# Side-chain replacements in a minibinder against a TetR family protein

The target is the TetR family transcriptional regulator C-terminal domain-containing protein from Actinomycetes.

Target sequence: MHCPLAVLIADIGRYSPDAQAVSAHLVTRWQQSLRSGIESTQAAGEADPDLNPELTAAAIIAAIEGGMTILLSTGSAEHLEAGLNFCLDRLLVEPRLKSQTATRADLTASV

Starting binder sequence: SKRKFLEILVKLIDLFLEYLDNLAKGSLKELRGEGKKKEAKQDEDFHIGLTHYLIVAKGVFEKLIKQL

Here is the predicted structure of the unmutated complex.
Amino acid sequence: MHCPLAVLIADIGRYSPDAQAVSAHLVTRWQQSLRSGIESTQAAGEADPDLNPELTAAAIIAAIEGGMTILLSTGSAEHLEAGLNFCLDRLLVEPRLKSQTATRADLTASV
Amino acid sequence: SKRKFLEILVKLIDLFLEYLDNLAKGSLKELRGEGKKKEAKQDEDFHIGLTHYLIVAKGVFEKLIKQL
Repeated sequence: MHCPLAVLIADIGRYSPDAQAVSAHLVTRWQQSLRSGIESTQAAGEADPDLNPELTAAAIIAAIEGGMTILLSTGSAEHLEAGLNFCLDRLLVEPRLKSQTATRADLTASV
Repeated sequence: SKRKFLEILVKLIDLFLEYLDNLAKGSLKELRGEGKKKEAKQDEDFHIGLTHYLIVAKGVFEKLIKQL
């Protein structure tokens, strides 16, 4: 390695079993909490019901970790913000998008 | 909404920062003395790096919330 500001988290497996366990715990807790939040938001009709909550949570975590790696290396949050916003914008249904989604879902479900 | 999900991320970071702080208190490296300095240094560097990672990530999420 490795610059202390770069990819320290991504390189965890090279440090110790304890560091690896902490990293695994963090990822597990974040993905579980995000999945639950996505499922609740879908149930409330505020998120796209066709998206897989588990895969969407994994994508959000990947965007955060990838974006953080670039941020810590370069000082730019651009990739983190872009990746996270892309995932959330795809997941969340706004009133106008909700109307379009309902029309599309209506055609799919009703036929 | 997007704000709600970003707030969840911030809360999860705060909980994990507390978890890491508790691990540091329980490590007892200073009580066991100098024989473990090499492993203690690596664990300390990991701990500092992960804490910094989480603090920086929290700041970005809070910035995004503020922009909403």

All structures and binding outcomes here come from computation, not measurement.

## Step 1. His52 to Phe

His52, on the binder's helix 2, only grazes target Leu72. What happens when it becomes Phe?

Result: Computed binding is about the same, so the starting design remains the current lead. Phe52 rests against target Leu5, a nonpolar contact that seems to add little.

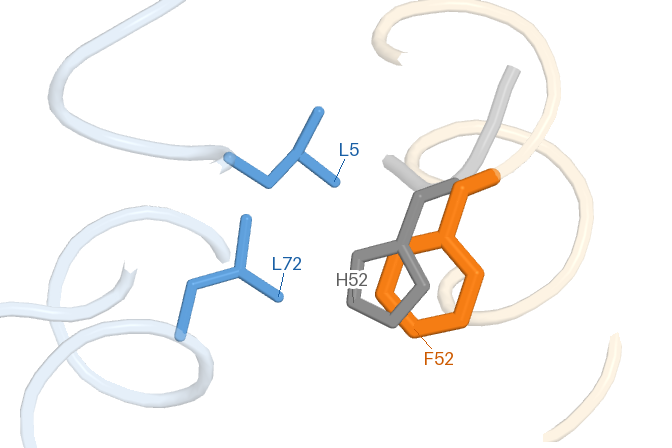
Binder His52 to Phe, with the old side chain in gray, the new one in orange, and target Leu5 and Leu72 in blue. Throughout, dashed lines are the polar contacts of just the one model drawn; the discussion ignores those that don't recur across predictions.

## Step 2. Phe5 to His

On helix 1, binder Phe5 nestles against target Gly37, Ile38, Thr41, Leu88 and Leu91. How does His fare there?

Result: The replacement is computed to be highly unfavorable and is dropped. No reliable bound structure emerges, but a smaller, polar ring probably suits this largely hydrophobic patch poorly.

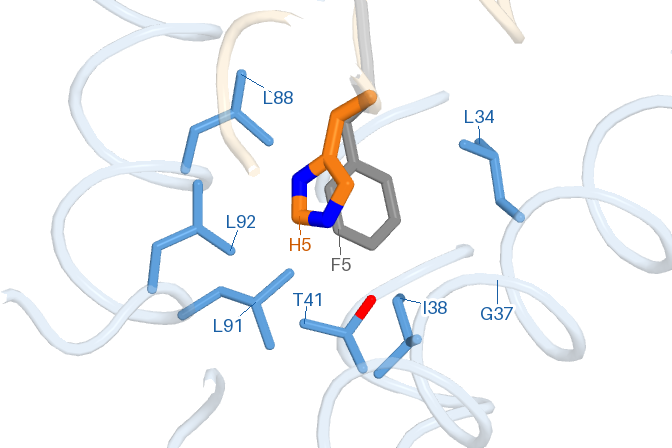
Binder Phe5 to His, overlaid on the earlier design's pose, with target Leu34, Gly37, Ile38, Thr41, Leu88, Leu91 and Leu92.

## Step 3. Leu64 to Val

Binder Leu64, late in helix 2, lies against target Glu81. What does Val do in its place?

Result: The variant ranks lower and is set aside. Its placement on the target is uncertain. Val is shorter than Leu and less suited to a helix, and either property could contribute.

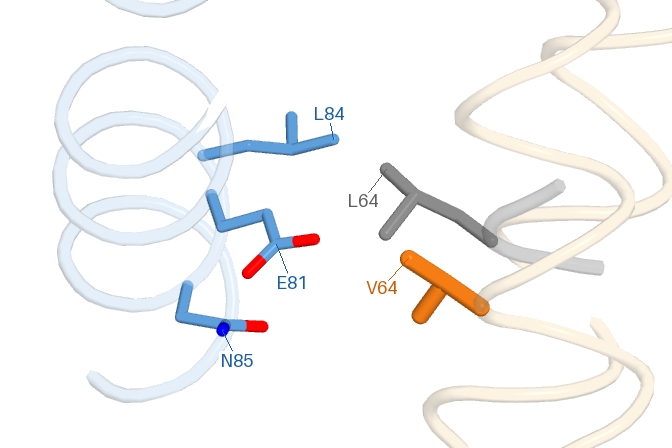
Binder Leu64 to Val, with target Glu81, Leu84 and Asn85.

## Step 4. Gly49 to Ala

Gly49, in the binder's helix 2, makes faint contact with target Leu8. What if it becomes Ala?

Result: The ranking hardly moves, and Gly stays. Ala49 sits against target Leu8 and binder His52 meets target Leu5, but these additions appear too small to matter.

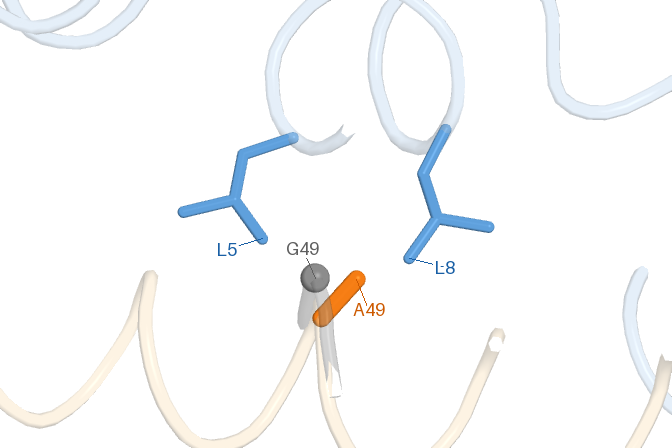
Binder Gly49 to Ala, with target Leu5 and Leu8.

## Step 5. Phe16 to Ser

Binder Phe16, on helix 1, presses against target Val22, His25 and Leu26. How does a small, polar Ser compare?

Result: Computed binding goes up sharply, and this variant becomes the current lead. Ser16 forms a hydrogen bond to target Trp30. Elsewhere, binder Phe46 picks up target Tyr15, and binder Tyr53 trades target Leu72 for Leu5. The hydrogen bond may explain the gain, and removing a bulky ring may also let the helices settle better.

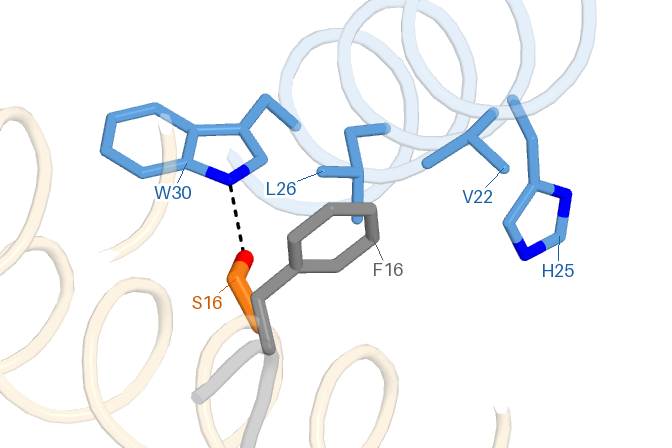
Binder Phe16 to Ser, with target Val22, His25, Leu26 and Trp30.

## Step 6. Glu39 to Leu

On helix 2, binder Glu39 just brushes target Ser16. What follows from exchanging it for an uncharged Leu?

Result: The replacement is computed to be roughly neutral and is not kept. Leu39 finds no lasting partner, which suggests a peripheral position, and binder Val56 loses touch with target Leu72.

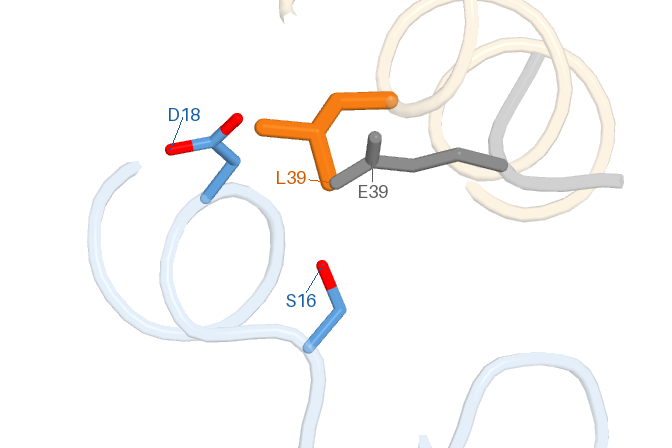
Binder Glu39 to Leu, with target Ser16 and Asp18.

## Step 7. Ser1 to Tyr

Ser1, in the loop that begins the binder, lightly touches target Glu46 and Leu92. What is the effect of Tyr here?

Result: Computed binding goes down, so Ser stays. Tyr1 leans on target Leu92, and binder Ser16 gains contact with target Leu26. These added contacts do not explain the decline.

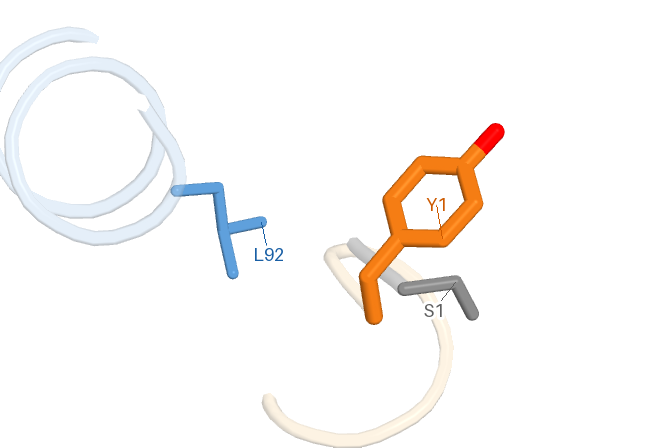
Binder Ser1 to Tyr, with target Leu92.

## Step 8. Tyr19 to Asn

Binder Tyr19, on helix 1, rests on target His25 and Leu26. How does the design respond to Asn?

Result: It ranks lower than the current lead, which keeps Tyr. Asn19 has no stable contact with the target, probably because it lacks the ring's reach and broad face. Binder Tyr53 also loses a hydrogen bond to target Glu65 while gaining contact with Leu8.

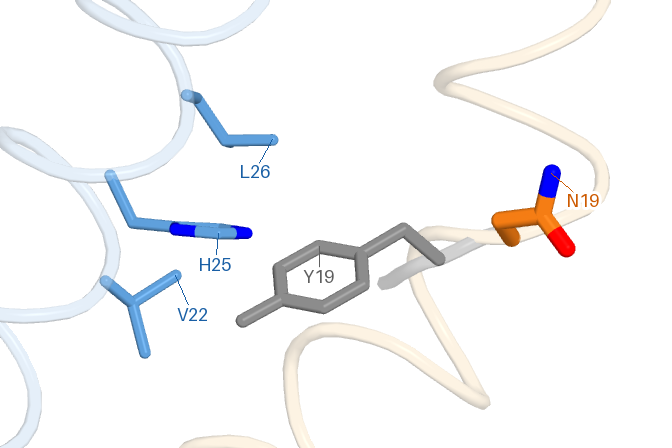
Binder Tyr19 to Asn, with target Val22, His25 and Leu26.

## Step 9. Leu50 to Ile

From helix 2, binder Leu50 skims target Pro4, Leu8, Val22 and Leu26. What happens with its isomer, Ile?

Result: Computed binding holds about level, and Leu is retained. Ile50 skims only target Leu26. With so loose a fit, the branching of the side chain seems unimportant.

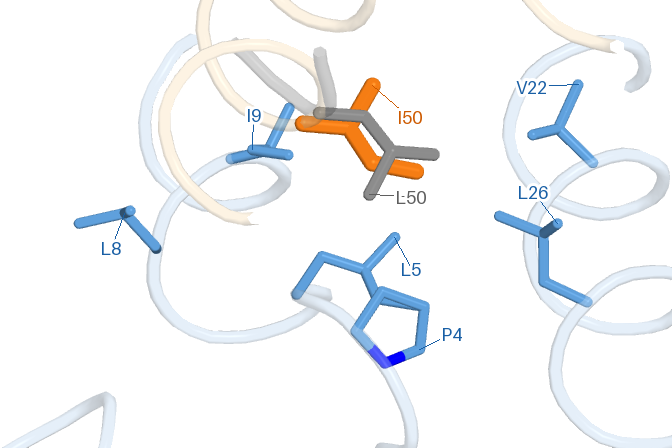
Binder Leu50 to Ile, with target Pro4, Leu5, Leu8, Ile9, Val22 and Leu26.

## Step 10. Phe61 to Gln

Binder Phe61, on helix 2, sits against target Ile64 and Leu84. What if Gln takes over?

Result: The variant ranks far lower and is discarded. Its bound arrangement cannot be modelled with confidence. A flexible, polar amide is probably a poor substitute for a ring covering these hydrophobic side chains.

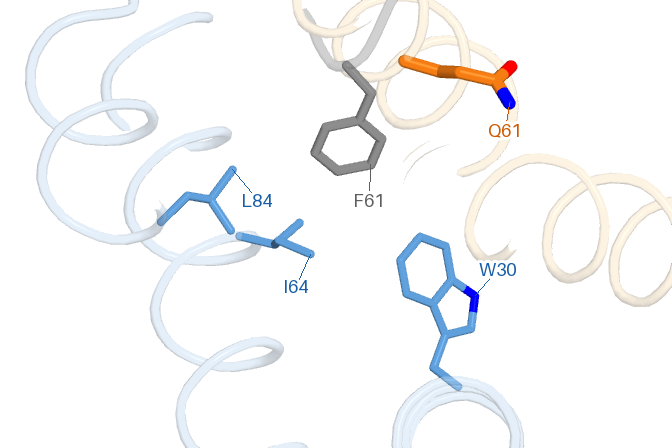
Binder Phe61 to Gln, with target Trp30, Ile64 and Leu84.

## Step 11. Ser27 to Lys and Asp43 to Ile

Binder Ser27, on helix 1, has no regular target partner. Binder Asp43, on helix 2, hydrogen-bonds to target Ser16 and lies near the similarly charged target Asp18. What do Lys27 and Ile43 do together?

Result: The pair is computed to be favorable, and both enter the current lead. Lys27 lies against target Asp18 and forms a salt bridge with it, while Ile43 contacts target Asp18 and Ala19. Binder Lys4 gains a hydrogen bond to target Thr41, binder Phe46 shifts from target Tyr15 to Ile12, and binder Val56 parts from target Leu72. Turning charge repulsion into attraction is a plausible cause, though neither replacement can be credited alone.

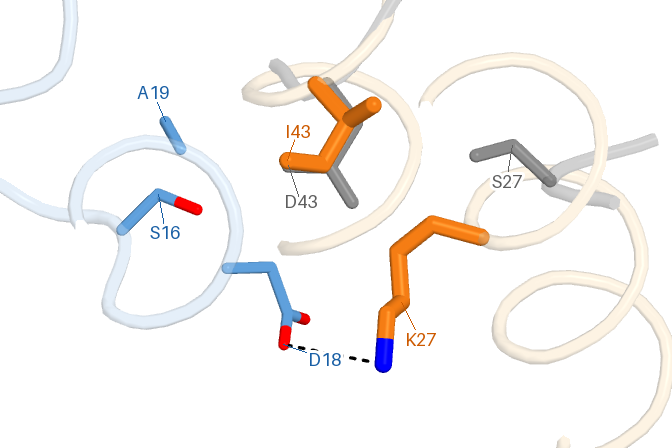
Binder Ser27 to Lys and Asp43 to Ile, with target Ser16, Asp18 and Ala19.

## Step 12. Lys37 to Glu

Lys37, on the binder's helix 2, makes no persistent contact with the target. What comes of reversing its charge with Glu?

Result: The two designs rank about equally, and Lys stays. Glu37 is also out of contact, so its charge is probably too distant to count.

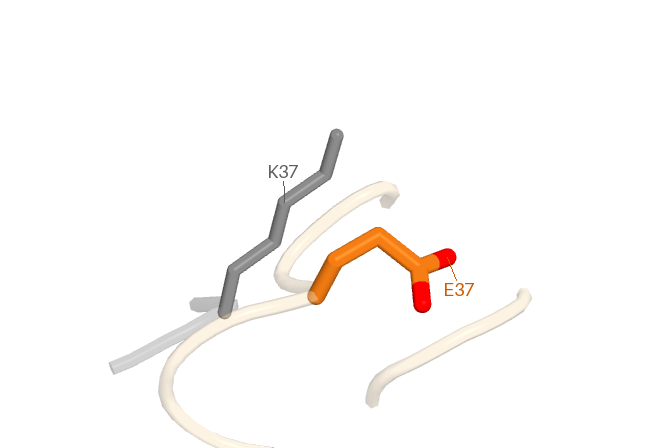
Binder Lys37 to Glu, with no target residue near enough to draw.

## Step 13. Val56 to Ile

Binder Val56, on helix 2, touches target Met68 and Leu71. How does the slightly larger Ile fare?

Result: Computed binding is essentially unchanged, and the current lead stands. Ile56 keeps the same partners, suggesting that either side chain fits, although binder Tyr53 loses its hydrogen bond to target Glu65.

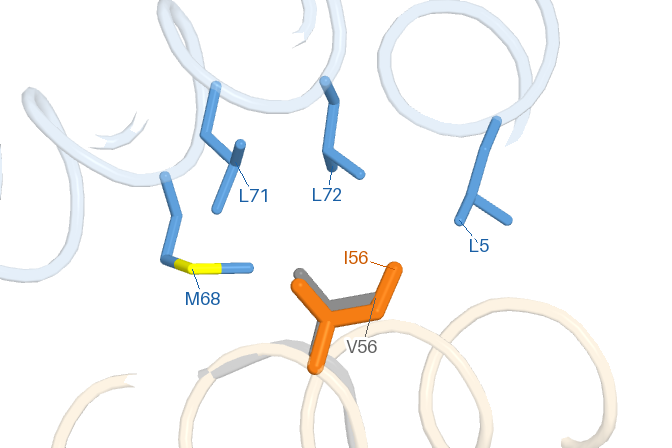
Binder Val56 to Ile, with target Leu5, Met68, Leu71 and Leu72.

## Step 14. Leu9 to Asp

On helix 1, binder Leu9 lies among target Trp30, Leu34, Ile64 and Leu84. What does Asp do in that setting?

Result: Computed binding goes down steeply, and the variant is rejected. Asp9 hydrogen-bonds to target Trp30, but the nonpolar contacts disappear. So do the hydrogen bonds from binder Ser16 to target Trp30 and from binder Tyr53 to target Glu65. Placing a charge in hydrophobic surroundings likely costs much more than the new bond repays.

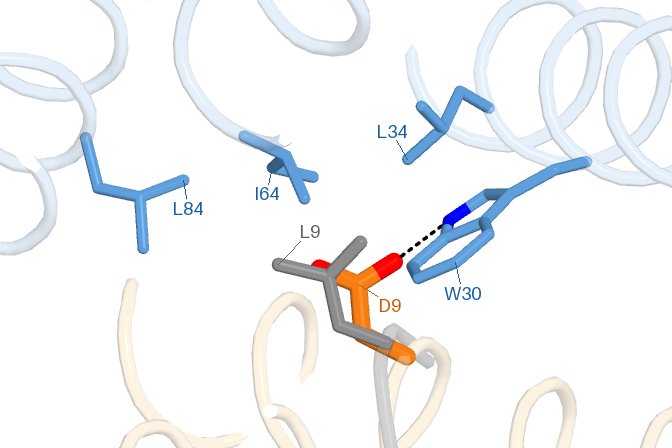
Binder Leu9 to Asp, with target Trp30, Leu34, Ile64 and Leu84.

## Step 15. Leu23 to Trp

Binder Leu23, on helix 1, does not consistently touch the target. What happens when it becomes Trp?

Result: The variant ranks higher and takes over as the current lead. Trp23 lies against target Asp18 and Val22, while binder Ile43 gives up its contact with that Asp. The large ring appears to span a gap that Leu could not.

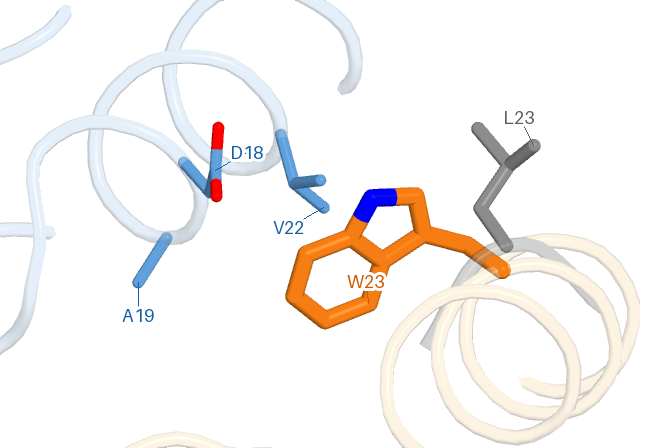
Binder Leu23 to Trp, with target Asp18, Ala19 and Val22.

## Step 16. Trp23 to Tyr

With binder Trp23 now resting on target Asp18 and Val22, how does Tyr compare at this helix 1 position?

Result: The exchange is computed to be about neutral, so Trp is carried forward. Tyr23 keeps both partners and adds a hydrogen bond to the backbone of target Asp18, and binder Tyr19 reaches target Val22. Either aromatic ring seems able to cover this spot.

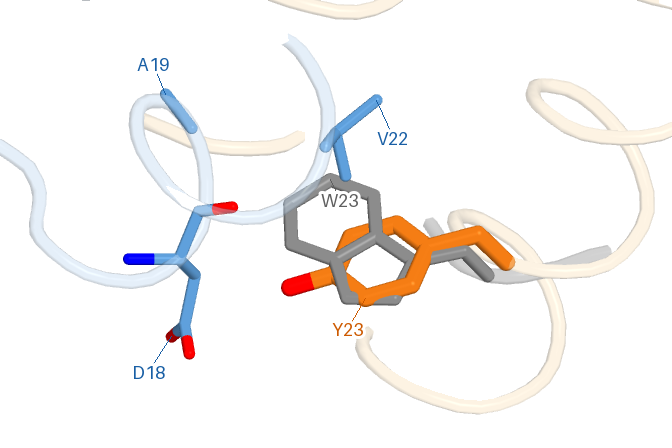
Binder Trp23 to Tyr, with target Asp18, Ala19 and Val22.

## Step 17. Leu12 to Phe and Leu54 to Met

Binder Leu12, on helix 1, contacts target Trp30 and Ser33, while binder Leu54, on helix 2, grazes the same Trp. What is the joint effect of Phe12 and Met54?

Result: Together they are computed to be unfavorable, and neither is kept. Phe12 meets target Arg29 and Trp30, and Met54 has no lasting contact. Binder Tyr19 gains a hydrogen bond to target His25, but binder Lys4 loses those to target Ser40 and Thr41, and binder Ser16 leaves target Leu26. Helix 1 may have shifted, though the effects of the two replacements cannot be separated.

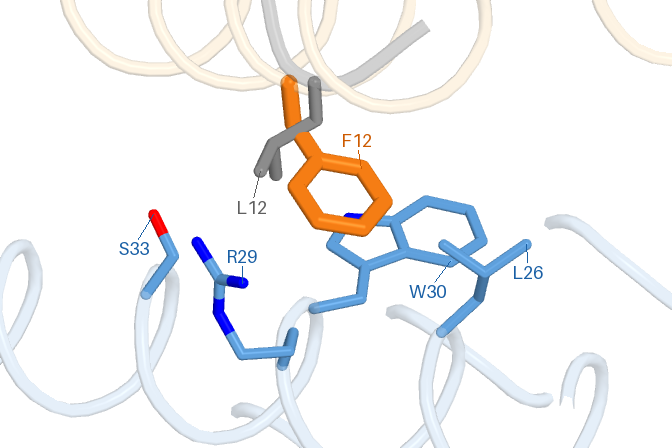
Binder Leu12 to Phe, with target Leu26, Arg29, Trp30 and Ser33.

## Step 18. Ile13 to Ser

Binder Ile13, on helix 1, sits against target Trp30. What if it becomes Ser?

Result: Computed binding goes up, and the replacement joins the current lead. Ser13 only brushes target Trp30, while binder Phe61 now settles against that ring. The smaller side chain may make room for this contact.

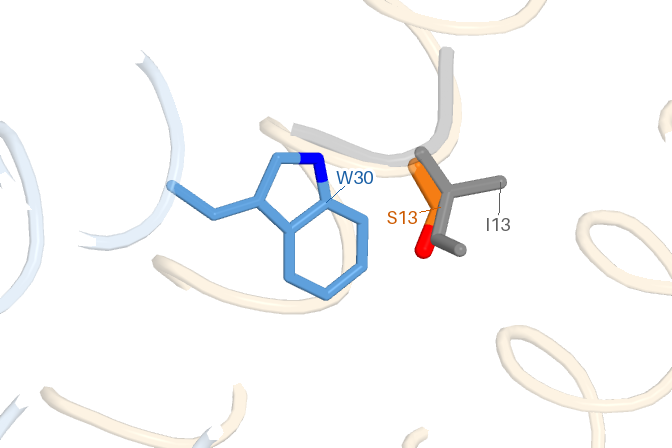
Binder Ile13 to Ser, with target Trp30.

## Which design ranks highest?

The design from step 18 is the overall best and ranks far higher than the start. It carries Ile13 to Ser, Phe16 to Ser, Leu23 to Trp, Ser27 to Lys and Asp43 to Ile, and its interface is predicted with confidence.

Final binder sequence: SKRKFLEILVKLSDLSLEYLDNWAKGKLKELRGEGKKKEAKQIEDFHIGLTHYLIVAKGVFEKLIKQL

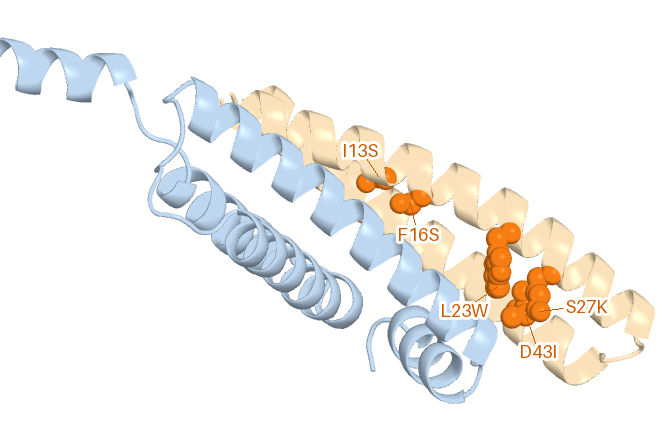
The whole final complex, with the target in pale blue, the binder in pale orange, and side chains that differ from the start as orange spheres.

## What does this target want from a binder?

The predictions favor a hydrophobic core of binder Phe5, Leu9 and Phe61, covering target Trp30, Leu34, Ile38, Ile64, Leu84, Leu88 and Leu91. Beside target Trp30, they prefer small Ser side chains at binder positions 13 and 16, the latter making a hydrogen bond. Around target Asp18, they favor a large aromatic at binder position 23, along with the pairing of positive Lys27 and nonpolar Ile43.

In the binder, the predictions argue most strongly against polar or charged replacements in the core. They also disfavor shortening Tyr19 to Asn or Leu64 to Val, placing Tyr at position 1, and combining Phe12 with Met54. The replacements tried at binder positions 37, 39, 49, 50, 52 and 56 make little difference, even where they add a contact.